The starting design is a 114-residue nanobody set against a carrier domain-containing protein from Gammaproteobacteria. Every effect on binding described here, like every structure, comes from computation rather than measurement.

Target sequence: MTQLNAILVANKIKEIISERLDLDIPISGINETAGLASEVGVDSIGFIELKFQCEEEFKIQIDEEEFVPEHFFSVHTLSSFIIEKSGALQQ

Starting nanobody: QVQLVESGGGLVQAGGSLRLSCAASGSDLSIEVVGWYRQAPGKQRELVAAIFIKIPDLYADSVKGRFTLSRDNAKNTVYLQMNSLKPEDTAVYYCNVGFREQYWGQGTQVTVSS

Predicted complex (target, then binder):
Amino acid sequence: MTQLNAILVANKIKEIISERLDLDIPISGINETAGLASEVGVDSIGFIELKFQCEEEFKIQIDEEEFVPEHFFSVHTLSSFIIEKSGALQQ
Amino acid sequence: QVQLVESGGGLVQAGGSLRLSCAASGSDLSIEVVGWYRQAPGKQRELVAAIFIKIPDLYADSVKGRFTLSRDNAKNTVYLQMNSLKPEDTAVYYCNVGFREQYWGQGTQVTVSS
Repeated sequence: MTQLNAILVANKIKEIISERLDLDIPISGINETAGLASEVGVDSIGFIELKFQCEEEFKIQIDEEEFVPEHFFSVHTLSSFIIEKSGALQQ
Repeated sequence: QVQLVESGGGLVQAGGSLRLSCAASGSDLSIEVVGWYRQAPGKQRELVAAIFIKIPDLYADSVKGRFTLSRDNAKNTVYLQMNSLKPEDTAVYYCNVGFREQYWGQGTQVTVSS
């Protein structure tokens, strides 16, 4: 169950990055562990949009203190953070 | 102004060891996610390892068990200990910090001869 949720969250994050951040990169080109800034090319505006899209998509609020590089390093770290935060809200 | 200086590269025989250093000024590495990347000729730059603040460090599969990250906060420095080096580890190694603004060092060459 947790792995299925992780797969779905990770795939949605890749979709956001590929389709909503004005990056010319297909979903298949986004390695889950690749650095979002350093390898994928997400810039300052892109991270703000990614945060917003994740809040809307996953029905969570990402506080200023949580909008940090440790959480947003890669698809893997971001999906783990979202799952942890969403787990507190699930039945 | 953030400056990163890599050092510790060089020529080493296969099976040997090197320790790379990333020393910073203008940024406090104790609160940064610090990444080590490498780029071999004709290849794209790839992540080697990243040292985090609260979560376990990340290692590329090709280096797991051979490379180890550490911090020396008193010296504002992050180390990459590279053991059991192989010719395929030959590359320019870079350290990186930042979030929305990315900072890179100049790179240090690692050459592993067979």

Residues are numbered sequentially along each chain, without an antibody scheme. The binder's V33, L47, A50 and F52 gather around target F73, while its CDR2 backbone at positions 53 to 55 hydrogen-bonds to target E70. In CDR3, F99 lies against a hydrophobic patch formed by target F47, F67, V68, P69 and F72. Framework residues Y37 and W104 meet a target loop at S38. Each variant is compared with its parent, the best design up to that point.

If I55M and R100F were the only differences from the starting design, would binding remain the same?

Prediction: No, it would increase. In CDR2, M55 keeps isoleucine's backbone hydrogen bond and packing with target E70 and also reaches target T77. In CDR3, F100 retains arginine's contacts with target S44 and F47 and adds F67. A ring plausibly suits this aromatic patch better than a charge does, though neither mutation can be credited alone. Both are carried forward.

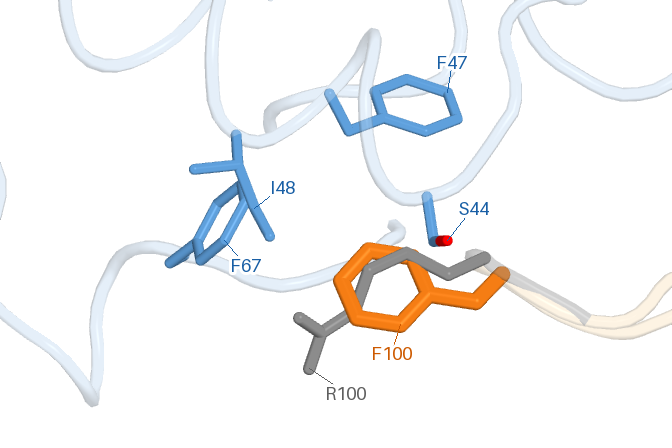
R100F beside target S44, F47, I48 and F67, with the old side chain in gray, the new one in orange and target residues in blue. Dashes in these pictures mark polar contacts in a single prediction; the text follows the consensus of the predictions, so the two can differ.

Is the variant with F99L and F100N worth pursuing for binding?

Prediction: No, it binds far worse and cannot be placed reliably on the target. The parent's two CDR3 rings cover the patch around target F47 and F67. A smaller leucine and a polar asparagine probably cover it poorly.

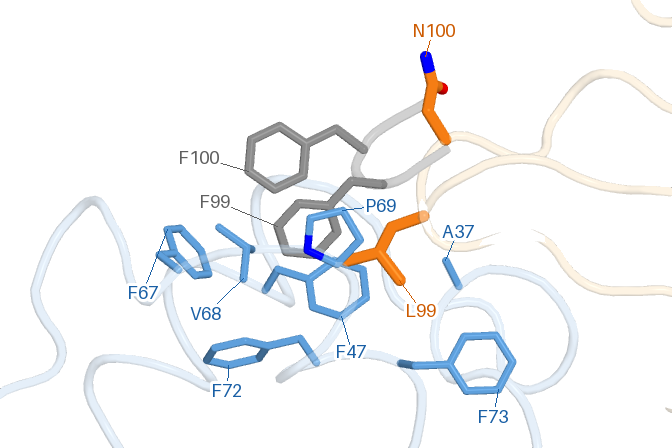
F99L and F100N, overlaid on the parent's pose, near target F47, F67, P69 and F72.

After F52Y, does the binder attach to the target better than before?

Prediction: No, it attaches far less well. In the parent, CDR2 residue F52 rests against target E70, F73 and T77, but the variant's position is uncertain. The added hydroxyl may be hard to accommodate in this parent's loop, though no contacts are available to show why.

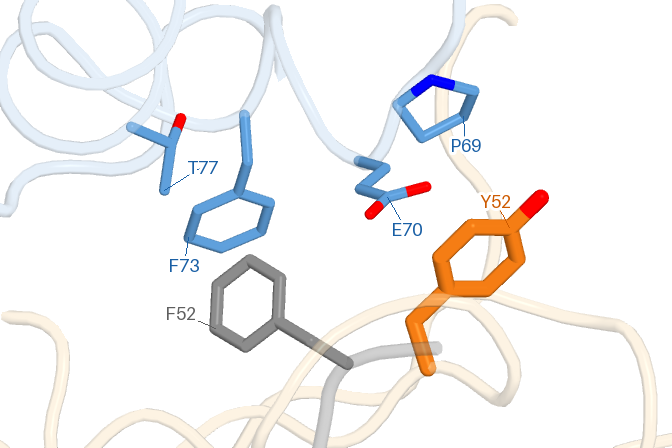
F52Y beside target P69, E70, F73 and T77.

If I53F were the only difference from the parent, would binding remain the same?

Prediction: No, it would decrease. With either residue, this CDR2 position makes a backbone hydrogen bond to target E70, so the contacts do not explain the loss.

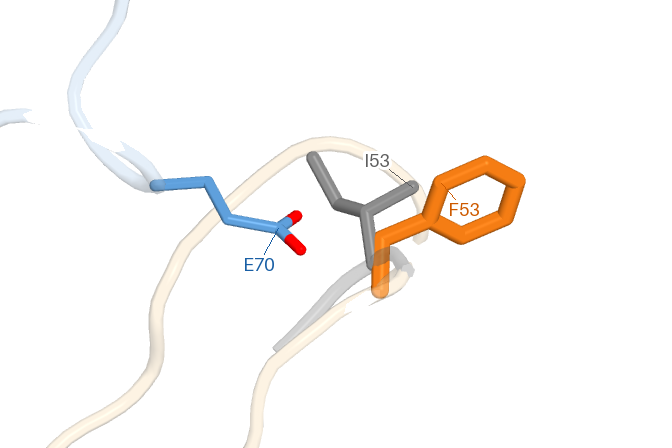
I53F beside target E70.

Is the I53P variant worth pursuing for binding?

Prediction: Yes, it binds better. Proline has no backbone NH to donate, and the hydrogen bond to target E70 gives way to packing against that residue. Its ring restricts the backbone and may hold CDR2 in a favorable shape. I53P joins I55M and R100F in the parent.

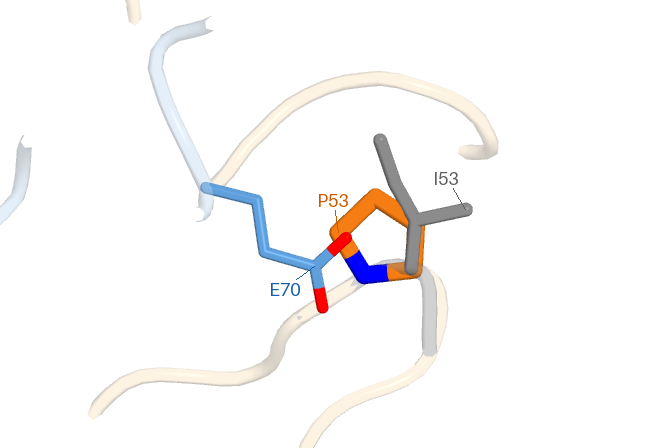
I53P beside target E70.

Could you say whether the binder attaches better after L58I?

Prediction: No, it attaches about as before. In CDR2, L58 leans on target T33, whereas I58 only grazes target F73. The T33 contact seems dispensable in this conservative swap, and the parent keeps leucine.

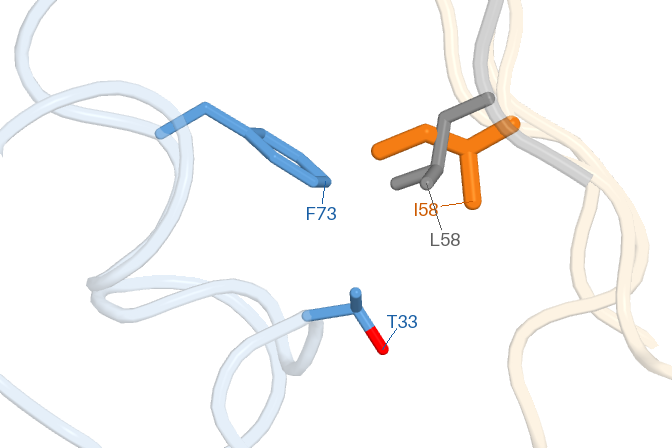
L58I with target T33 and F73.

If only V33I and Q102G separated a variant from the parent, would binding stay the same?

Prediction: No, it would fall sharply, leaving no dependable bound arrangement. V33 in CDR1 fits against target P69, E70 and F73, and Q102 in CDR3 meets target A37 and S38. Isoleucine may crowd the first site while glycine removes the side chain from the second, but the effects cannot be separated.

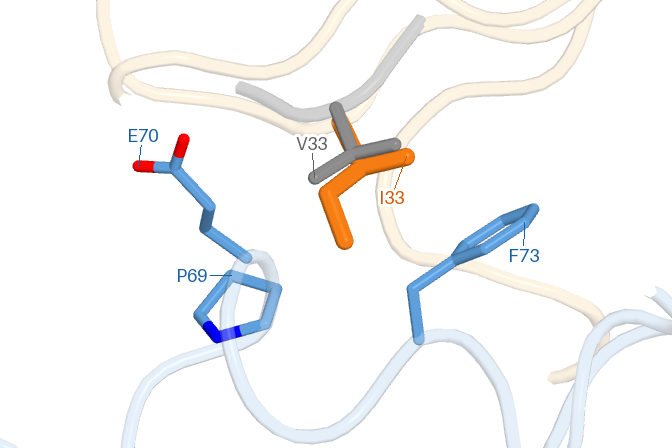
V33I, overlaid on the parent's pose, near target P69, E70 and F73.

Is a variant combining V33Y and F100L worth pursuing?

Prediction: No, it binds much worse, and where it sits is unclear. Tyrosine is far bulkier than the valine next to target P69, E70 and F73. Leucine removes the ring that lies against target S44, F47 and F67. Either change could be responsible.

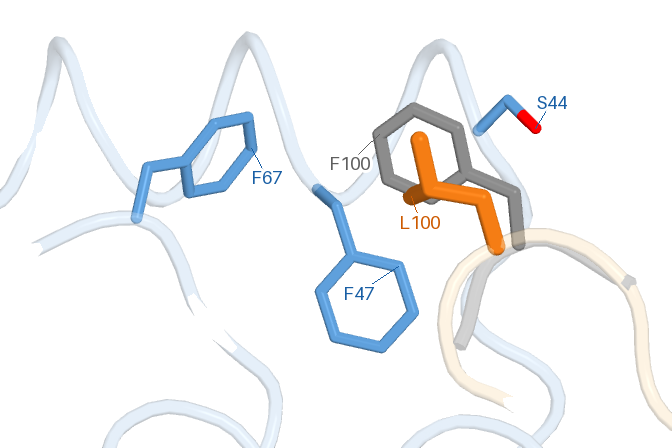
F100L beside target S44, F47 and F67.

With A50K and F100I, does the binder attach better than before?

Prediction: No, it attaches far less well, with no trustworthy placement. The small A50 in CDR2 touches target F73, where a long, charged lysine would probably fit badly. The loss of the binder's F100 ring from target F47 and F67 may also contribute.

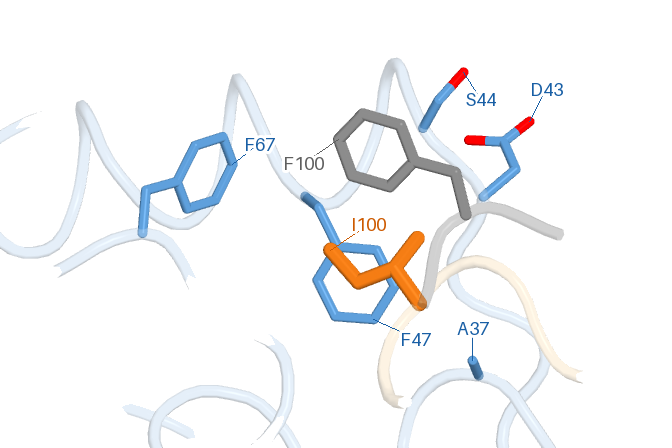
F100I, overlaid on the parent's pose, near target S44, F47 and F67.

If P53Y were the only change, would binding remain the same?

Prediction: No, it would decrease greatly. The parent's proline nestles against target E70, while the variant finds no convincing fit. Together with I53F, this suggests that position 53 is ill suited to a large aromatic ring.

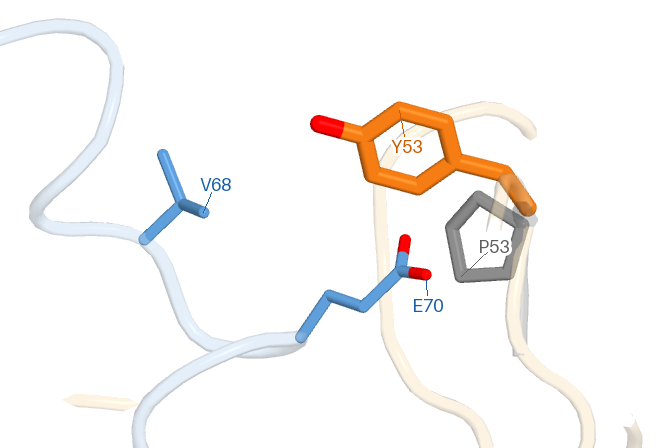
P53Y beside target V68 and E70.

Is the variant with N96G and F100L worth taking further?

Prediction: No, it binds far worse, and the complex is poorly defined. N96 in CDR3 only brushes target S38, but glycine could loosen the base of the loop. Leucine again takes away the ring against target F47 and F67. Neither mutation is tested alone, so the blame cannot be divided.

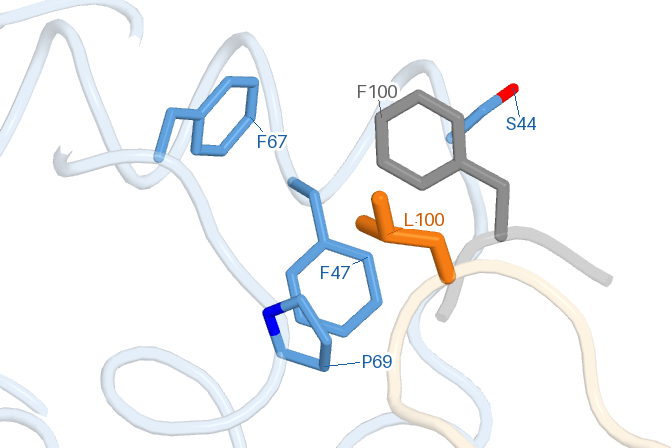
F100L, overlaid on the parent's pose, near target S44, F47, F67 and P69.

After G98N, does the binder hold the target better?

Prediction: No, it holds it far less well. G98 in CDR3 skims target P69, while N98 presses against target F73. The new contact does not explain the loss, but the loop may need glycine's small size or backbone freedom to position the binder's F99 and F100.

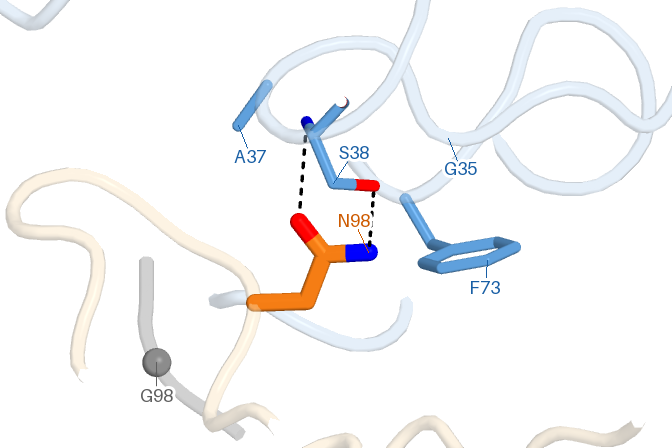
G98N with target G35, A37, S38 and F73.

If F52L were the sole difference from the parent, would binding be unchanged?

Prediction: No, it would drop steeply. Leucine keeps the contact with target E70 but loses F73 and T77, and the binder's L58 shifts from target T33 to F73. A broad ring appears necessary to span this helical surface.

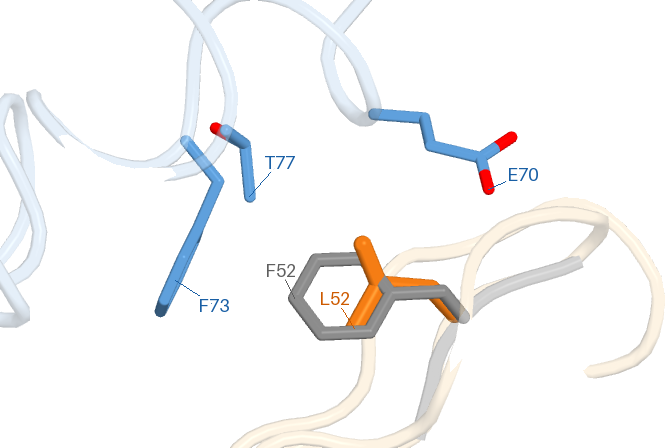
F52L beside target E70, F73 and T77.

Is F52Y worth pursuing in the current parent?

Prediction: Yes, it binds better. Like phenylalanine, Y52 spans target E70, F73 and T77. Elsewhere, binder V33 loses its packing with target P69, and binder M55 its packing with target E70, so the contacts do not explain the gain. The only difference from the earlier F52Y variant is proline at 53, which may shape the loop so that the hydroxyl fits. F52Y is carried forward.

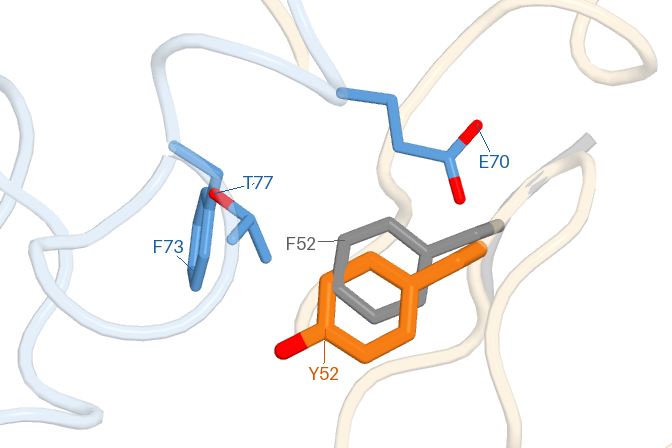
F52Y beside target E70, F73 and T77.

Could you say whether I31Y makes the binder attach better?

Prediction: No, it attaches about as before. I31 in CDR1 has only a glancing contact with target P69, and Y31 makes no lasting contact. The position seems peripheral, and the parent keeps isoleucine.

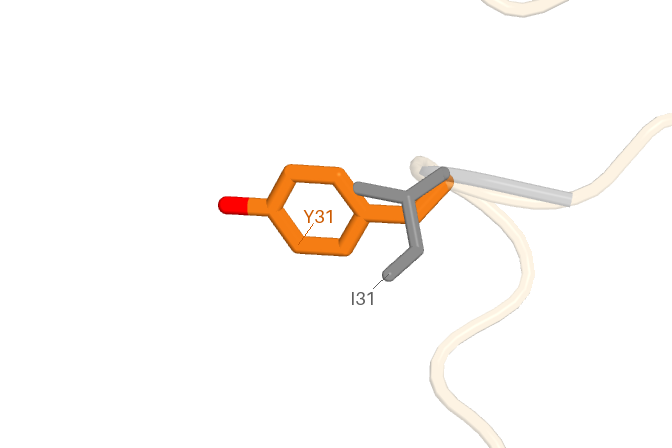
I31Y, with no target residue close enough to be drawn.

With G98L as the only change, would binding remain the same?

Prediction: No, it would decrease greatly. Glycine sits just within reach of target P69, and the leucine variant has no reliable placement. A polar and a hydrophobic replacement both fare badly, which points to space or backbone shape as the constraint.

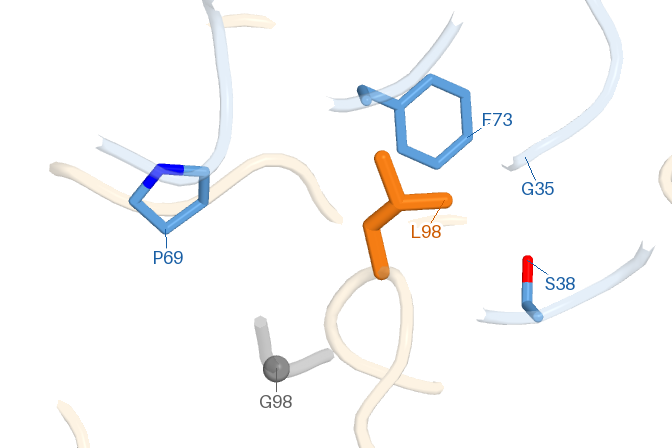
G98L, overlaid on the parent's pose, near target G35, S38, P69 and F73.

Is the variant with V33I and L58Y worth pursuing for binding?

Prediction: No, it binds far worse, and its orientation is uncertain. The parent's V33 contacts target E70 and F73, and its L58 contacts target T33. Both mutations add bulk, so crowding at either site is plausible.

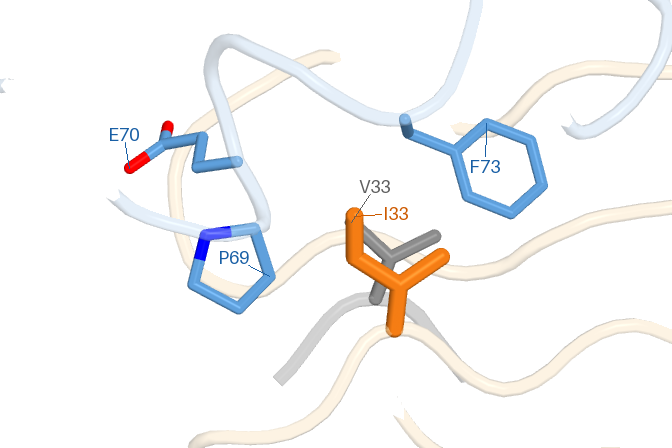
V33I beside target P69, E70 and F73.

After N96T, does the binder attach better than before?

Prediction: No, it attaches much less well, without a clear bound position. N96's faint contact with target S38 hardly accounts for so large a loss. Since the variant containing N96G also fares badly, asparagine may help support CDR3.

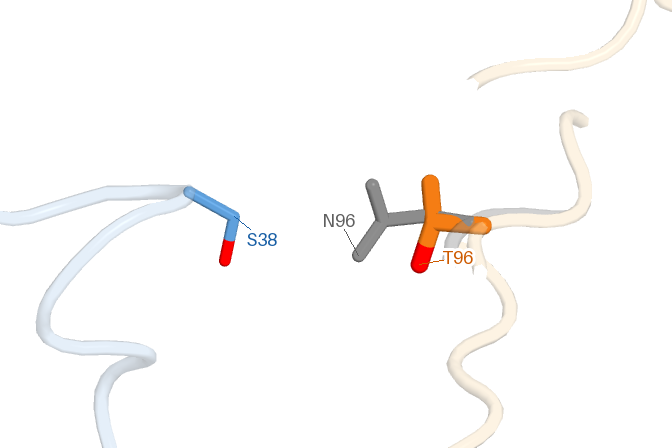
N96T, overlaid on the parent's pose, near target S38.

The best design overall carries F52Y, I53P, I55M and R100F. It is predicted to bind far better than the starting design, and its interface is modelled with confidence.

Final sequence: QVQLVESGGGLVQAGGSLRLSCAASGSDLSIEVVGWYRQAPGKQRELVAAIYPKMPDLYADSVKGRFTLSRDNAKNTVYLQMNSLKPEDTAVYYCNVGFFEQYWGQGTQVTVSS

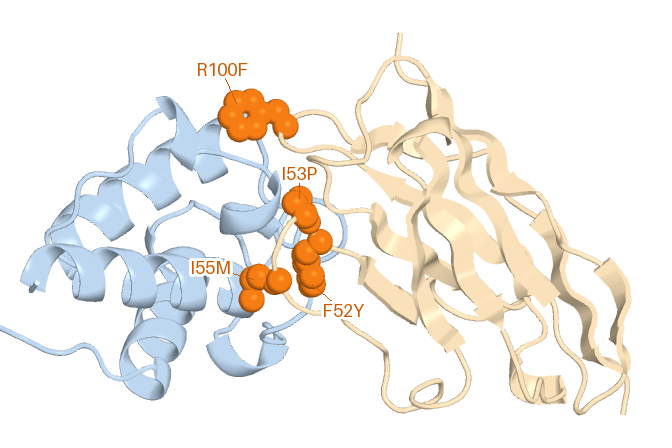
The final complex, with the target in pale blue, the binder in pale orange and the side chains introduced by F52Y, I53P, I55M and R100F as orange spheres.

Against this target, the predictions favor aromatic rings at two sites. Binder F99 and F100 cover the hydrophobic patch around target F47 and F67, although they are only ever changed in double mutants. A ring at binder position 52 spans target E70, F73 and T77, with tyrosine preferred only once proline occupies 53. The backbones of binder K54 and M55 hydrogen-bond to target E70, and the flexible methionine reaches target T77. Binder Y37 hydrogen-bonds to target S38, which binder Q102 and W104 also touch.

The predictions also favor keeping the binder's G98 and N96, despite their sparse contacts, and they disfavor leucine at 52 and aromatic rings at 53. Less certainly, since the evidence comes from paired mutations, they favor small nonpolar residues at binder positions 33 and 50, near target F73.